Scientist: What does the starting minibinder look like on its target, a bacterial cupin type-2 domain-containing protein?

Target: MSESETTAAAPARSARFDLEAIAATLPATASTLLVDTYLTDREAASARVFRVYKGTPPHYHATCDEYLYVLSGRGTFWMEDPATVAEFGPGQLLFFERGTVHALPEILGEPLVFLSVDTPRREPTDIVFVNQEDGNAATFLARNA

Starting design: GLTREERENARTFREIKREHKKLVREYRRRGMKDPKFEKLAKTVAYFLKGGNVEPIVLRHLQRVLRKMRRILAAN

Backbone model:
Amino acid sequence: MSESETTAAAPARSARFDLEAIAATLPATASTLLVDTYLTDREAASARVFRVYKGTPPHYHATCDEYLYVLSGRGTFWMEDPATVAEFGPGQLLFFERGTVHALPEILGEPLVFLSVDTPRREPTDIVFVNQEDGNAATFLARNA
Amino acid sequence: GLTREERENARTFREIKREHKKLVREYRRRGMKDPKFEKLAKTVAYFLKGGNVEPIVLRHLQRVLRKMRRILAAN
């Protein structure tokens, strides 16, 4: 007799998701800027819930547009113009077209958790820091266990 | 090809660096106090220190420099 080891499940096909329950599974601390859990991962789009543990330095994504719905928490962000910083909070949607340089300099209320939809799907390595000393794909994001 | 593009990107990066220095020098010469200009100038300096010459980064830097120029022109 042997038990097969369960790996992270493939993203679901048609499904209902309890986003608050999924968010509650994200760890309280992380060594990366983000930890995510995939909900769906299809060629046309991917959906994730992720938590932000540290403000994100200026960066962009080269191949996908990014929709970020704030499930909990508060912070600051800018896009395009580093001098135009705004606050965001629950219920708001941030949209970053591919190639848009943006940052989340400061977390104002934790836990900071987003529903993220990327179209086309997000490749986990699709992260370009404007100043490469700020990190790379491995320091940016880890998958939730 | 890619070699030509790489040389063009490096040239553009150097031009951005020169323009940034020029704008900061003019700002200081005028004795201006503008928090938006100062934030943009610091941000450009930080990006230039990183040395990233990807076209998206260069275009972003050029847009920020245009904003800095507009601030100078308005004063």
């Amino acid at each position: 007799m042997s038990e097969s080891e369960t790996t992270a499940a493939a993203p679901a096909r048609s499904a209902r998701f309890d986003l608050e329950a999924i968010a509650a599974t994200l760890p309280a601390t992380a060594s990366t800027l983000l930890v995510d859990t995939y909900l769906t991962d299809r060629e046309a789009a991917s959906a994730r819930v992720f938590r932000v543990y540290k403000g994100t330095p200026p960066h962009y994504h080269a191949t996908c547009d990014e929709y970020l719905y704030v499930l909990s928490g508060r912070g600051t962000f800018w896009m395009e113009d580093p001098a135009t910083v705004a606050e965001f909070g629950p219920g708001q949607l941030l949209f970053f077209e591919r190639g848009t340089v943006h940052a989340l300099p400061e977390i104002l209320g934790e836990p900071l958790v987003f529903l993220s939809v990327d179209t086309p799907r997000r490749e986990p390595t699709d992260i370009v820091f404007v100043n490469q000393e700020d990190g790379n794909a491995a320091t940016f994001l880890a998958r939730n266990a | 090809g890619l070699t030509r593009e790489e040389r063009e990107n490096a040239r553009t990066f150097r031009e951005i660096k020169r323009e940034h220095k020029k704008l900061v020098r003019e700002y200081r010469r005028r004795g201006m106090k503008d928090p938006k200009f100062e934030k943009l100038a610091k941000t450009v300096a930080y990006f230039l220190k990183g040395g990233n010459v990807e076209p998206i980064v260069l275009r972003h830097l050029q847009r920020v420099l245009r904003k800095m120029r507009r601030i100078l022109a308005a004063n």

Colleague: All structures and binding outcomes here come from a prediction model, not from measurement. The binder's second helix runs from target Asp81, Pro82 and Ala83 past Pro58 to Asn131 and Asp134. Its third helix meets target Tyr60, Glu80 and Val101, among others. Between them, binder Asn52 hydrogen-bonds to the backbone of target Phe129.

Scientist: Call the best design so far the parent. What does the substitution I56M do?

Colleague: Predicted affinity is about the same. On the third helix, methionine rests against target Tyr60 and Gly99 just as isoleucine does.

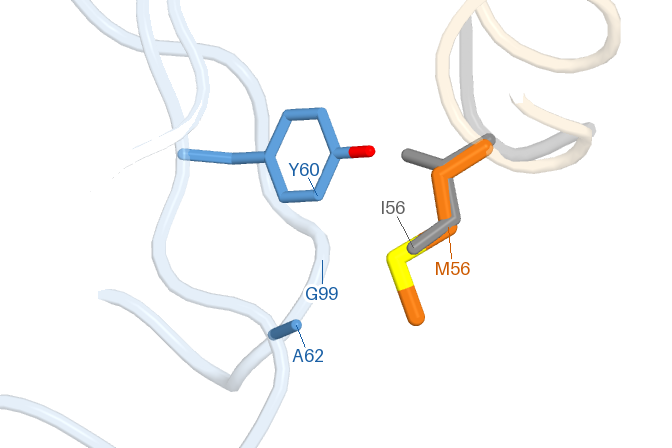
I56M beside target Tyr60, Ala62 and Gly99, with the old side chain gray, the new one orange and target residues blue. Throughout, dashed lines are the polar contacts of just the one model drawn; the text goes by what most predictions agree on, which may be fewer bonds.

Scientist: And L40V with I56K?

Colleague: Predicted binding is much weaker. On the second helix, the shorter Val40 keeps target Ala83 but loses Pro82. Binder Lys56 keeps target Tyr60 but loses Gly99, and puts a charge where a nonpolar group sat. Either substitution could be responsible.

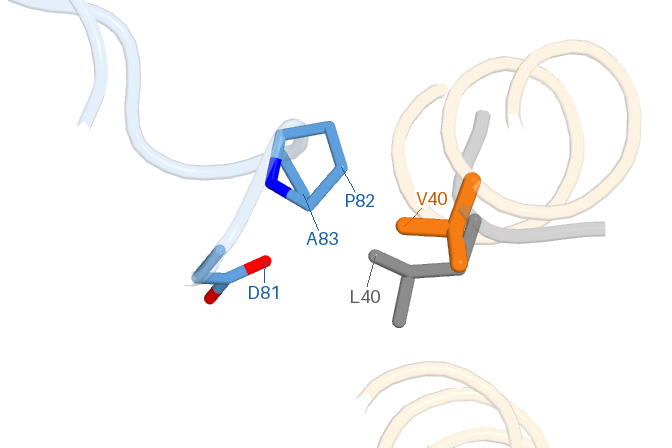
L40V beside target Asp81, Pro82 and Ala83.

Scientist: What about T43F?

Colleague: Predicted affinity decreases. Threonine, on the second helix, touches target Pro82, while phenylalanine also reaches Pro58 and Trp78. Binder Lys39 loses target Pro82, but the contacts don't clearly explain the decline.

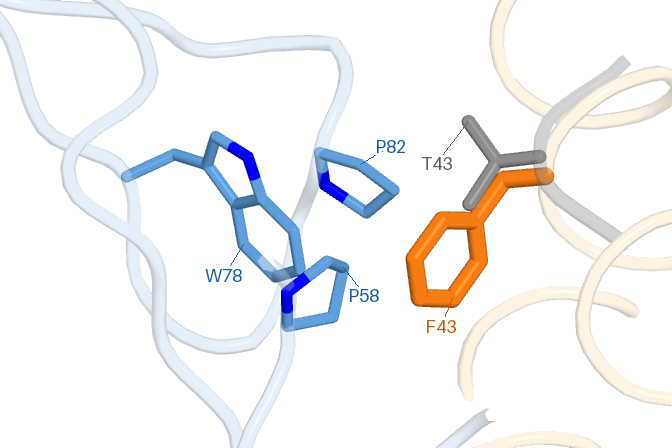
T43F beside target Pro58, Trp78 and Pro82.

Scientist: I56A together with K67I?

Colleague: Predicted binding is essentially unchanged. Even alanine reaches target Tyr60 and Gly99. Farther along the third helix, Ile67 touches target Asp81 without lysine's salt bridge. Binder His60 and Arg63 gain packing while Lys39 loses some, so the effects may offset each other.

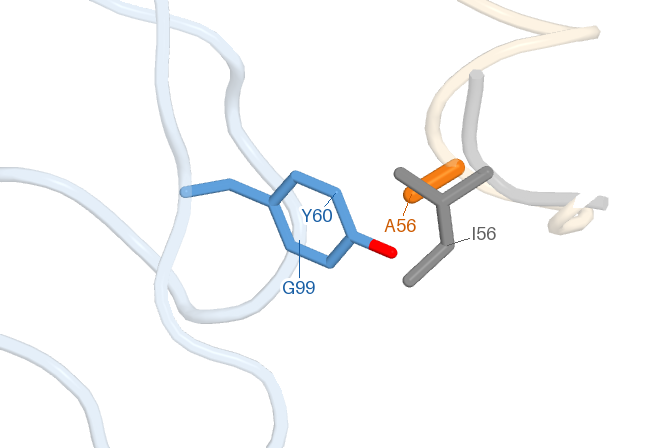
I56A beside target Tyr60 and Gly99.

Scientist: How about K36R with K49R?

Colleague: This mutant is more likely to bind, by the model, and becomes the parent. The contacts don't show why. On the second helix, Arg36 loses lysine's salt bridge to target Asp81 and only grazes Ala83. Arg49 brushes target Asn131 and Glu133, where lysine had no lasting contact. Neither can take the credit alone.

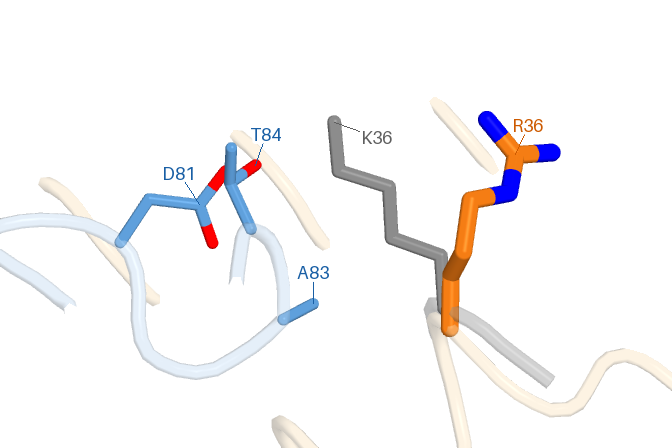
K36R beside target Asp81, Ala83 and Thr84.

Scientist: And R49E with R63K?

Colleague: Predicted affinity holds steady. Binder Glu49 only skims target Asn131, which may be why reversing the charge is tolerated. On the third helix, Lys63 preserves arginine's salt bridge to target Glu80.

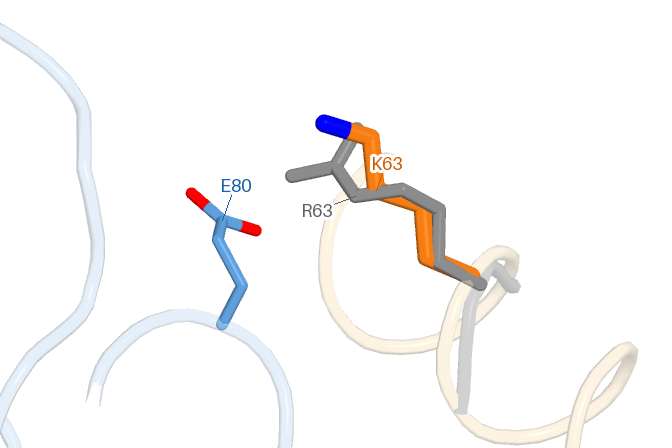
R63K beside target Glu80.

Scientist: What does Y46F do?

Colleague: It is predicted to destabilize the complex greatly. Tyr46, on the second helix, lies against target Asn131 and Asp134, with a backbone hydrogen bond to the former and another hydrogen bond to the latter. Phenylalanine lacks the hydroxyl, so losing the Asp134 bond is a plausible cause, but the model cannot place this mutant reliably.

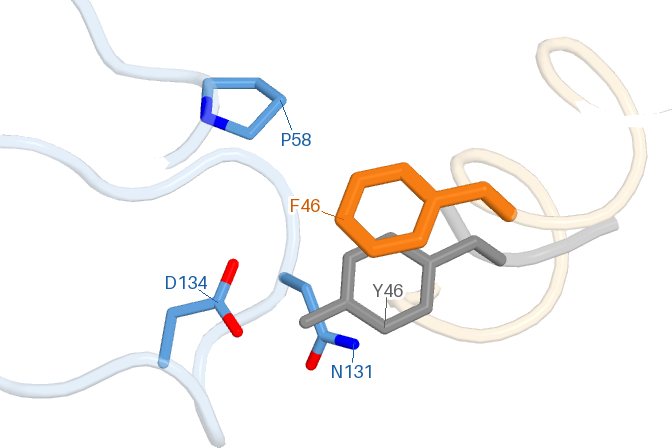
Y46F beside target Pro58, Asn131 and Asp134.

Scientist: And next door, F47A?

Colleague: Predicted affinity increases, and Ala47 is carried forward. Phenylalanine lies against target Pro58 and Val130, whereas alanine hardly reaches Val130. Binder Lys39 loses target Ala83, but binder His60 gains target Trp78 and binder Val64 gains target Pro82. Removing bulk may let the third helix settle closer.

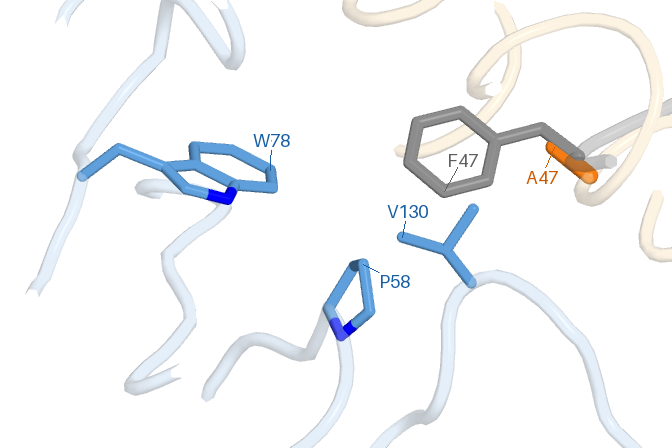
F47A beside target Pro58, Trp78 and Val130.

Scientist: What about H60L?

Colleague: Predicted affinity is far lower. Leucine keeps histidine's contacts with target Glu80 and Val101 but loses Trp78, and binder Arg36 comes off target Ala83. A flat ring may fit beside the tryptophan better than a branched chain does.

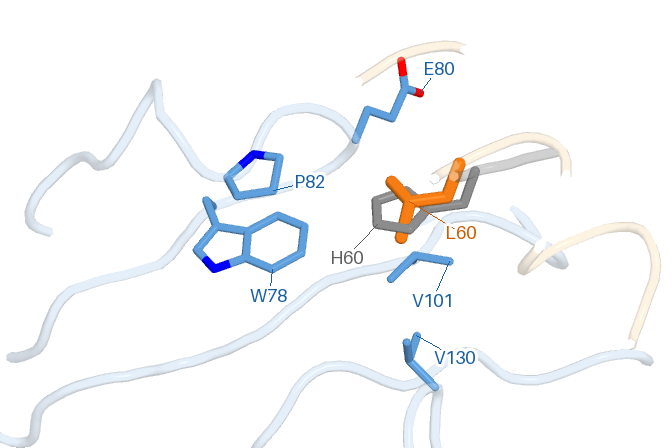
H60L among target Trp78, Glu80, Pro82, Val101 and Val130.

Scientist: And A47E?

Colleague: The mutant is less likely to bind, by the model. Glutamate restores contact with target Pro58 and Val130, but presumably pays for holding a charge against nonpolar groups. Like phenylalanine, it may also simply be too large here.

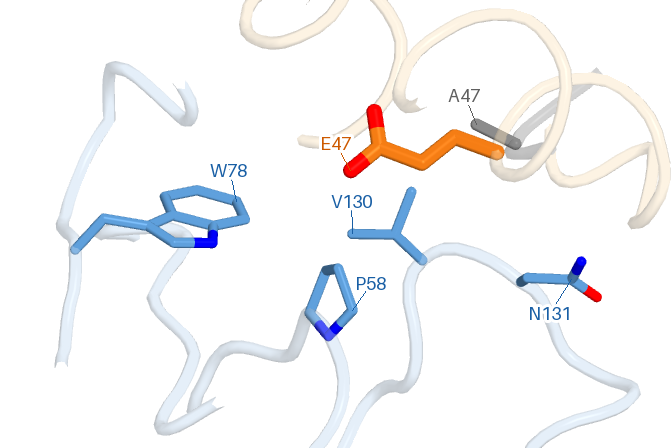
A47E among target Pro58, Trp78, Val130 and Asn131.

Scientist: What does T43F do in this parent?

Colleague: Predicted binding is stronger, and Phe43 joins the parent. The ring again adds target Pro58 and Trp78 to threonine's Pro82 contact. This time binder Tyr46 also gains target Pro58 and Val130, although binder Lys39 and Val64 leave target Pro82 and binder Lys67 loses its salt bridge. Perhaps Ala47 leaves room that Phe47 denied, though the two parents also differ at positions 36 and 49.

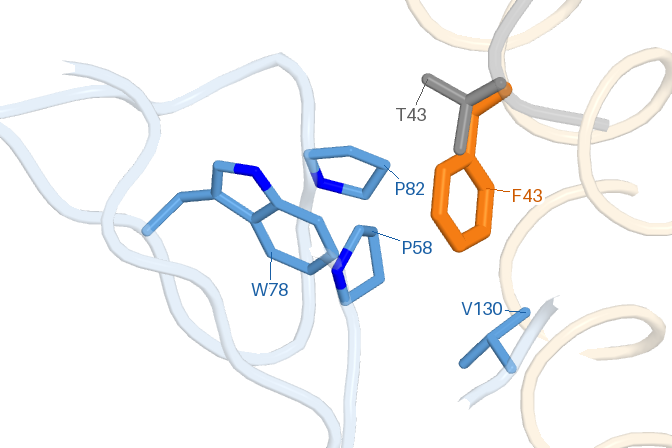
T43F among target Pro58, Trp78, Pro82 and Val130.

Scientist: R36K together with H60F?

Colleague: Predicted affinity hardly moves. In this parent, Arg36 forms a salt bridge with target Asp81, which Lys36 lacks. Binder Phe60 gives up histidine's hydrogen bond to the target Glu80 backbone, but still lies against Trp78, Glu80 and Val101 and adds Pro82. That fits a preference for a ring.

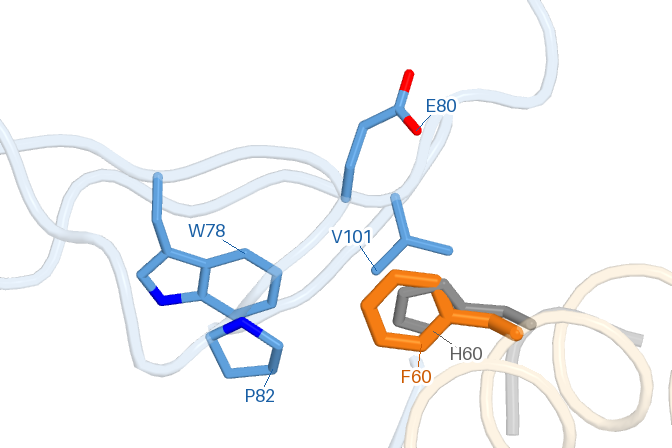
H60F among target Trp78, Glu80, Pro82 and Val101.

Scientist: How about K67E?

Colleague: Predicted binding is about as strong as the parent's. Lysine touches target Asp81, while glutamate has no persistent partner, suggesting that this contact is dispensable.

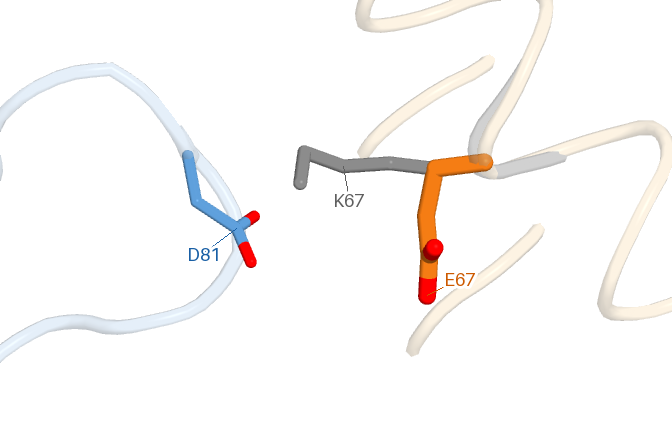
K67E beside target Asp81.

Scientist: And R36E with Y46G?

Colleague: The pair is predicted to destabilize the complex. Binder Glu36 replaces the salt bridge to target Asp81 with a nearby like charge. Binder Gly46 keeps the backbone hydrogen bond to target Asn131, but loses the Asp134 bond and all of tyrosine's packing. Both substitutions could contribute.

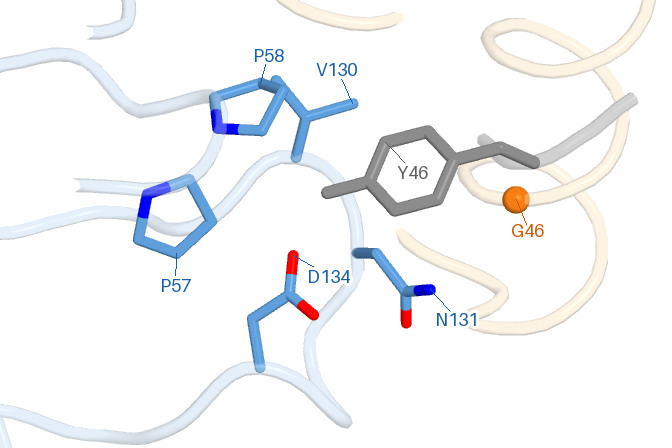
Y46G among target Pro57, Pro58, Val130, Asn131 and Asp134.

Scientist: What about F43T with Y46G?

Colleague: Predicted affinity decreases sharply. Binder Thr43 keeps target Pro82 but loses Pro58 and Trp78, and glycine again offers only its backbone bond. Removing both rings probably leaves the nonpolar patch around target Pro58 poorly covered.

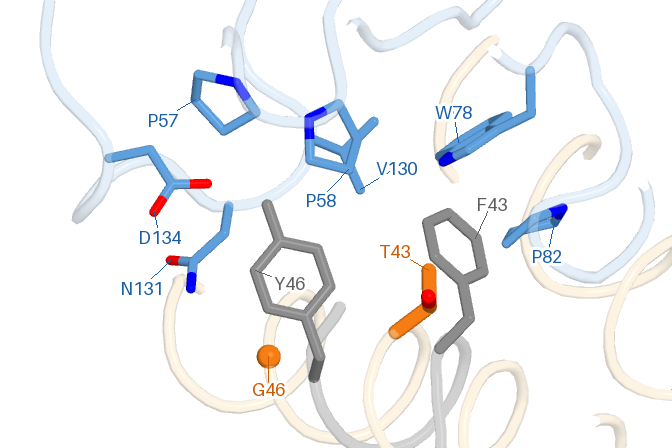
Y46G and F43T among target Pro58, Trp78, Pro82, Val130, Asn131 and Asp134.

Scientist: R36E together with I56A?

Colleague: Predicted binding is weaker. Binder Glu36 again sits near the acidic target Asp81, while binder Ala56 keeps target Tyr60 but loses Gly99. Alanine is tolerated in the earlier pairing, so repulsion is the likelier cause, though no mutant isolates it.

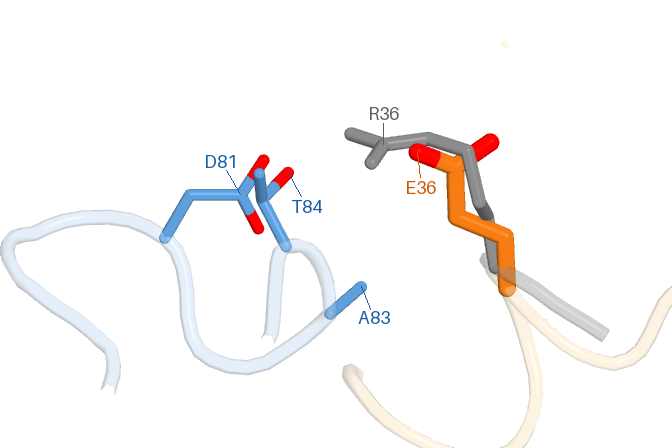
R36E beside target Asp81, Ala83 and Thr84.

Scientist: And I56V?

Colleague: It is about as likely to bind as the parent, by the model. Valine is a carbon shorter but still meets target Tyr60 and Gly99. The parent keeps isoleucine.

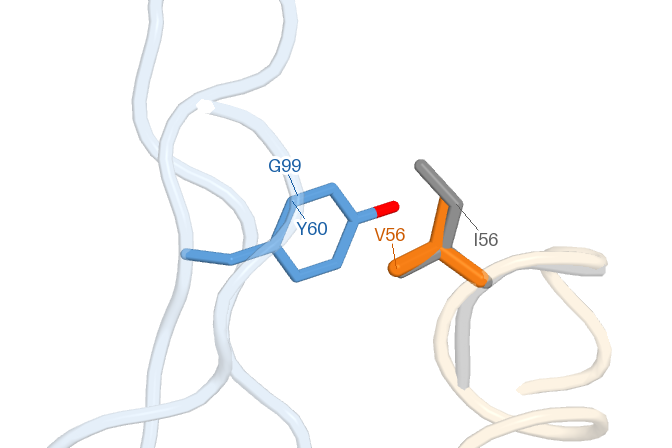
I56V beside target Tyr60 and Gly99.

Scientist: Which design ranks highest overall?

Colleague: The one carrying K36R, T43F, F47A and K49R. Its predicted affinity is far higher than the starting design's, and its interface is modelled with confidence.

Its sequence is: GLTREERENARTFREIKREHKKLVREYRRRGMKDPRFEKLAKFVAYALRGGNVEPIVLRHLQRVLRKMRRILAAN

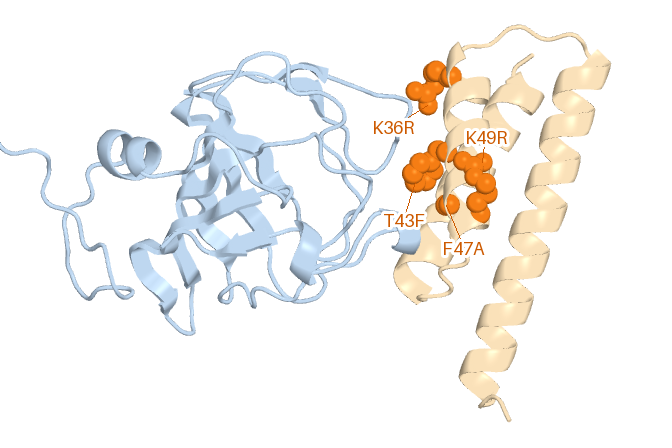
The whole final complex, with the target pale blue, the binder pale orange and side chains that differ from the start as orange spheres.

Scientist: So what does this target want from a binder?

Colleague: The predictions favor aromatic rings at the center of the interface. Binder Phe43 covers target Pro58, Trp78 and Pro82, and helps in the parent with a small residue at 47. Binder Tyr46 combines packing with a hydrogen bond to target Asp134. Position 60 suits histidine, or apparently phenylalanine, against target Trp78.

Around these, the favored design keeps Leu40 against target Pro82 and Ala83, and positive side chains at 36 and 63 facing target Asp81 and Glu80. Binder position 56 accepts several nonpolar sizes, and 49 and 67 tolerate charge reversal.

The predictions argue against replacing Tyr46, putting leucine at 60, or filling 47 with phenylalanine or glutamate. On the evidence of paired substitutions only, they also disfavor glutamate at 36, and valine at 40 combined with lysine at 56.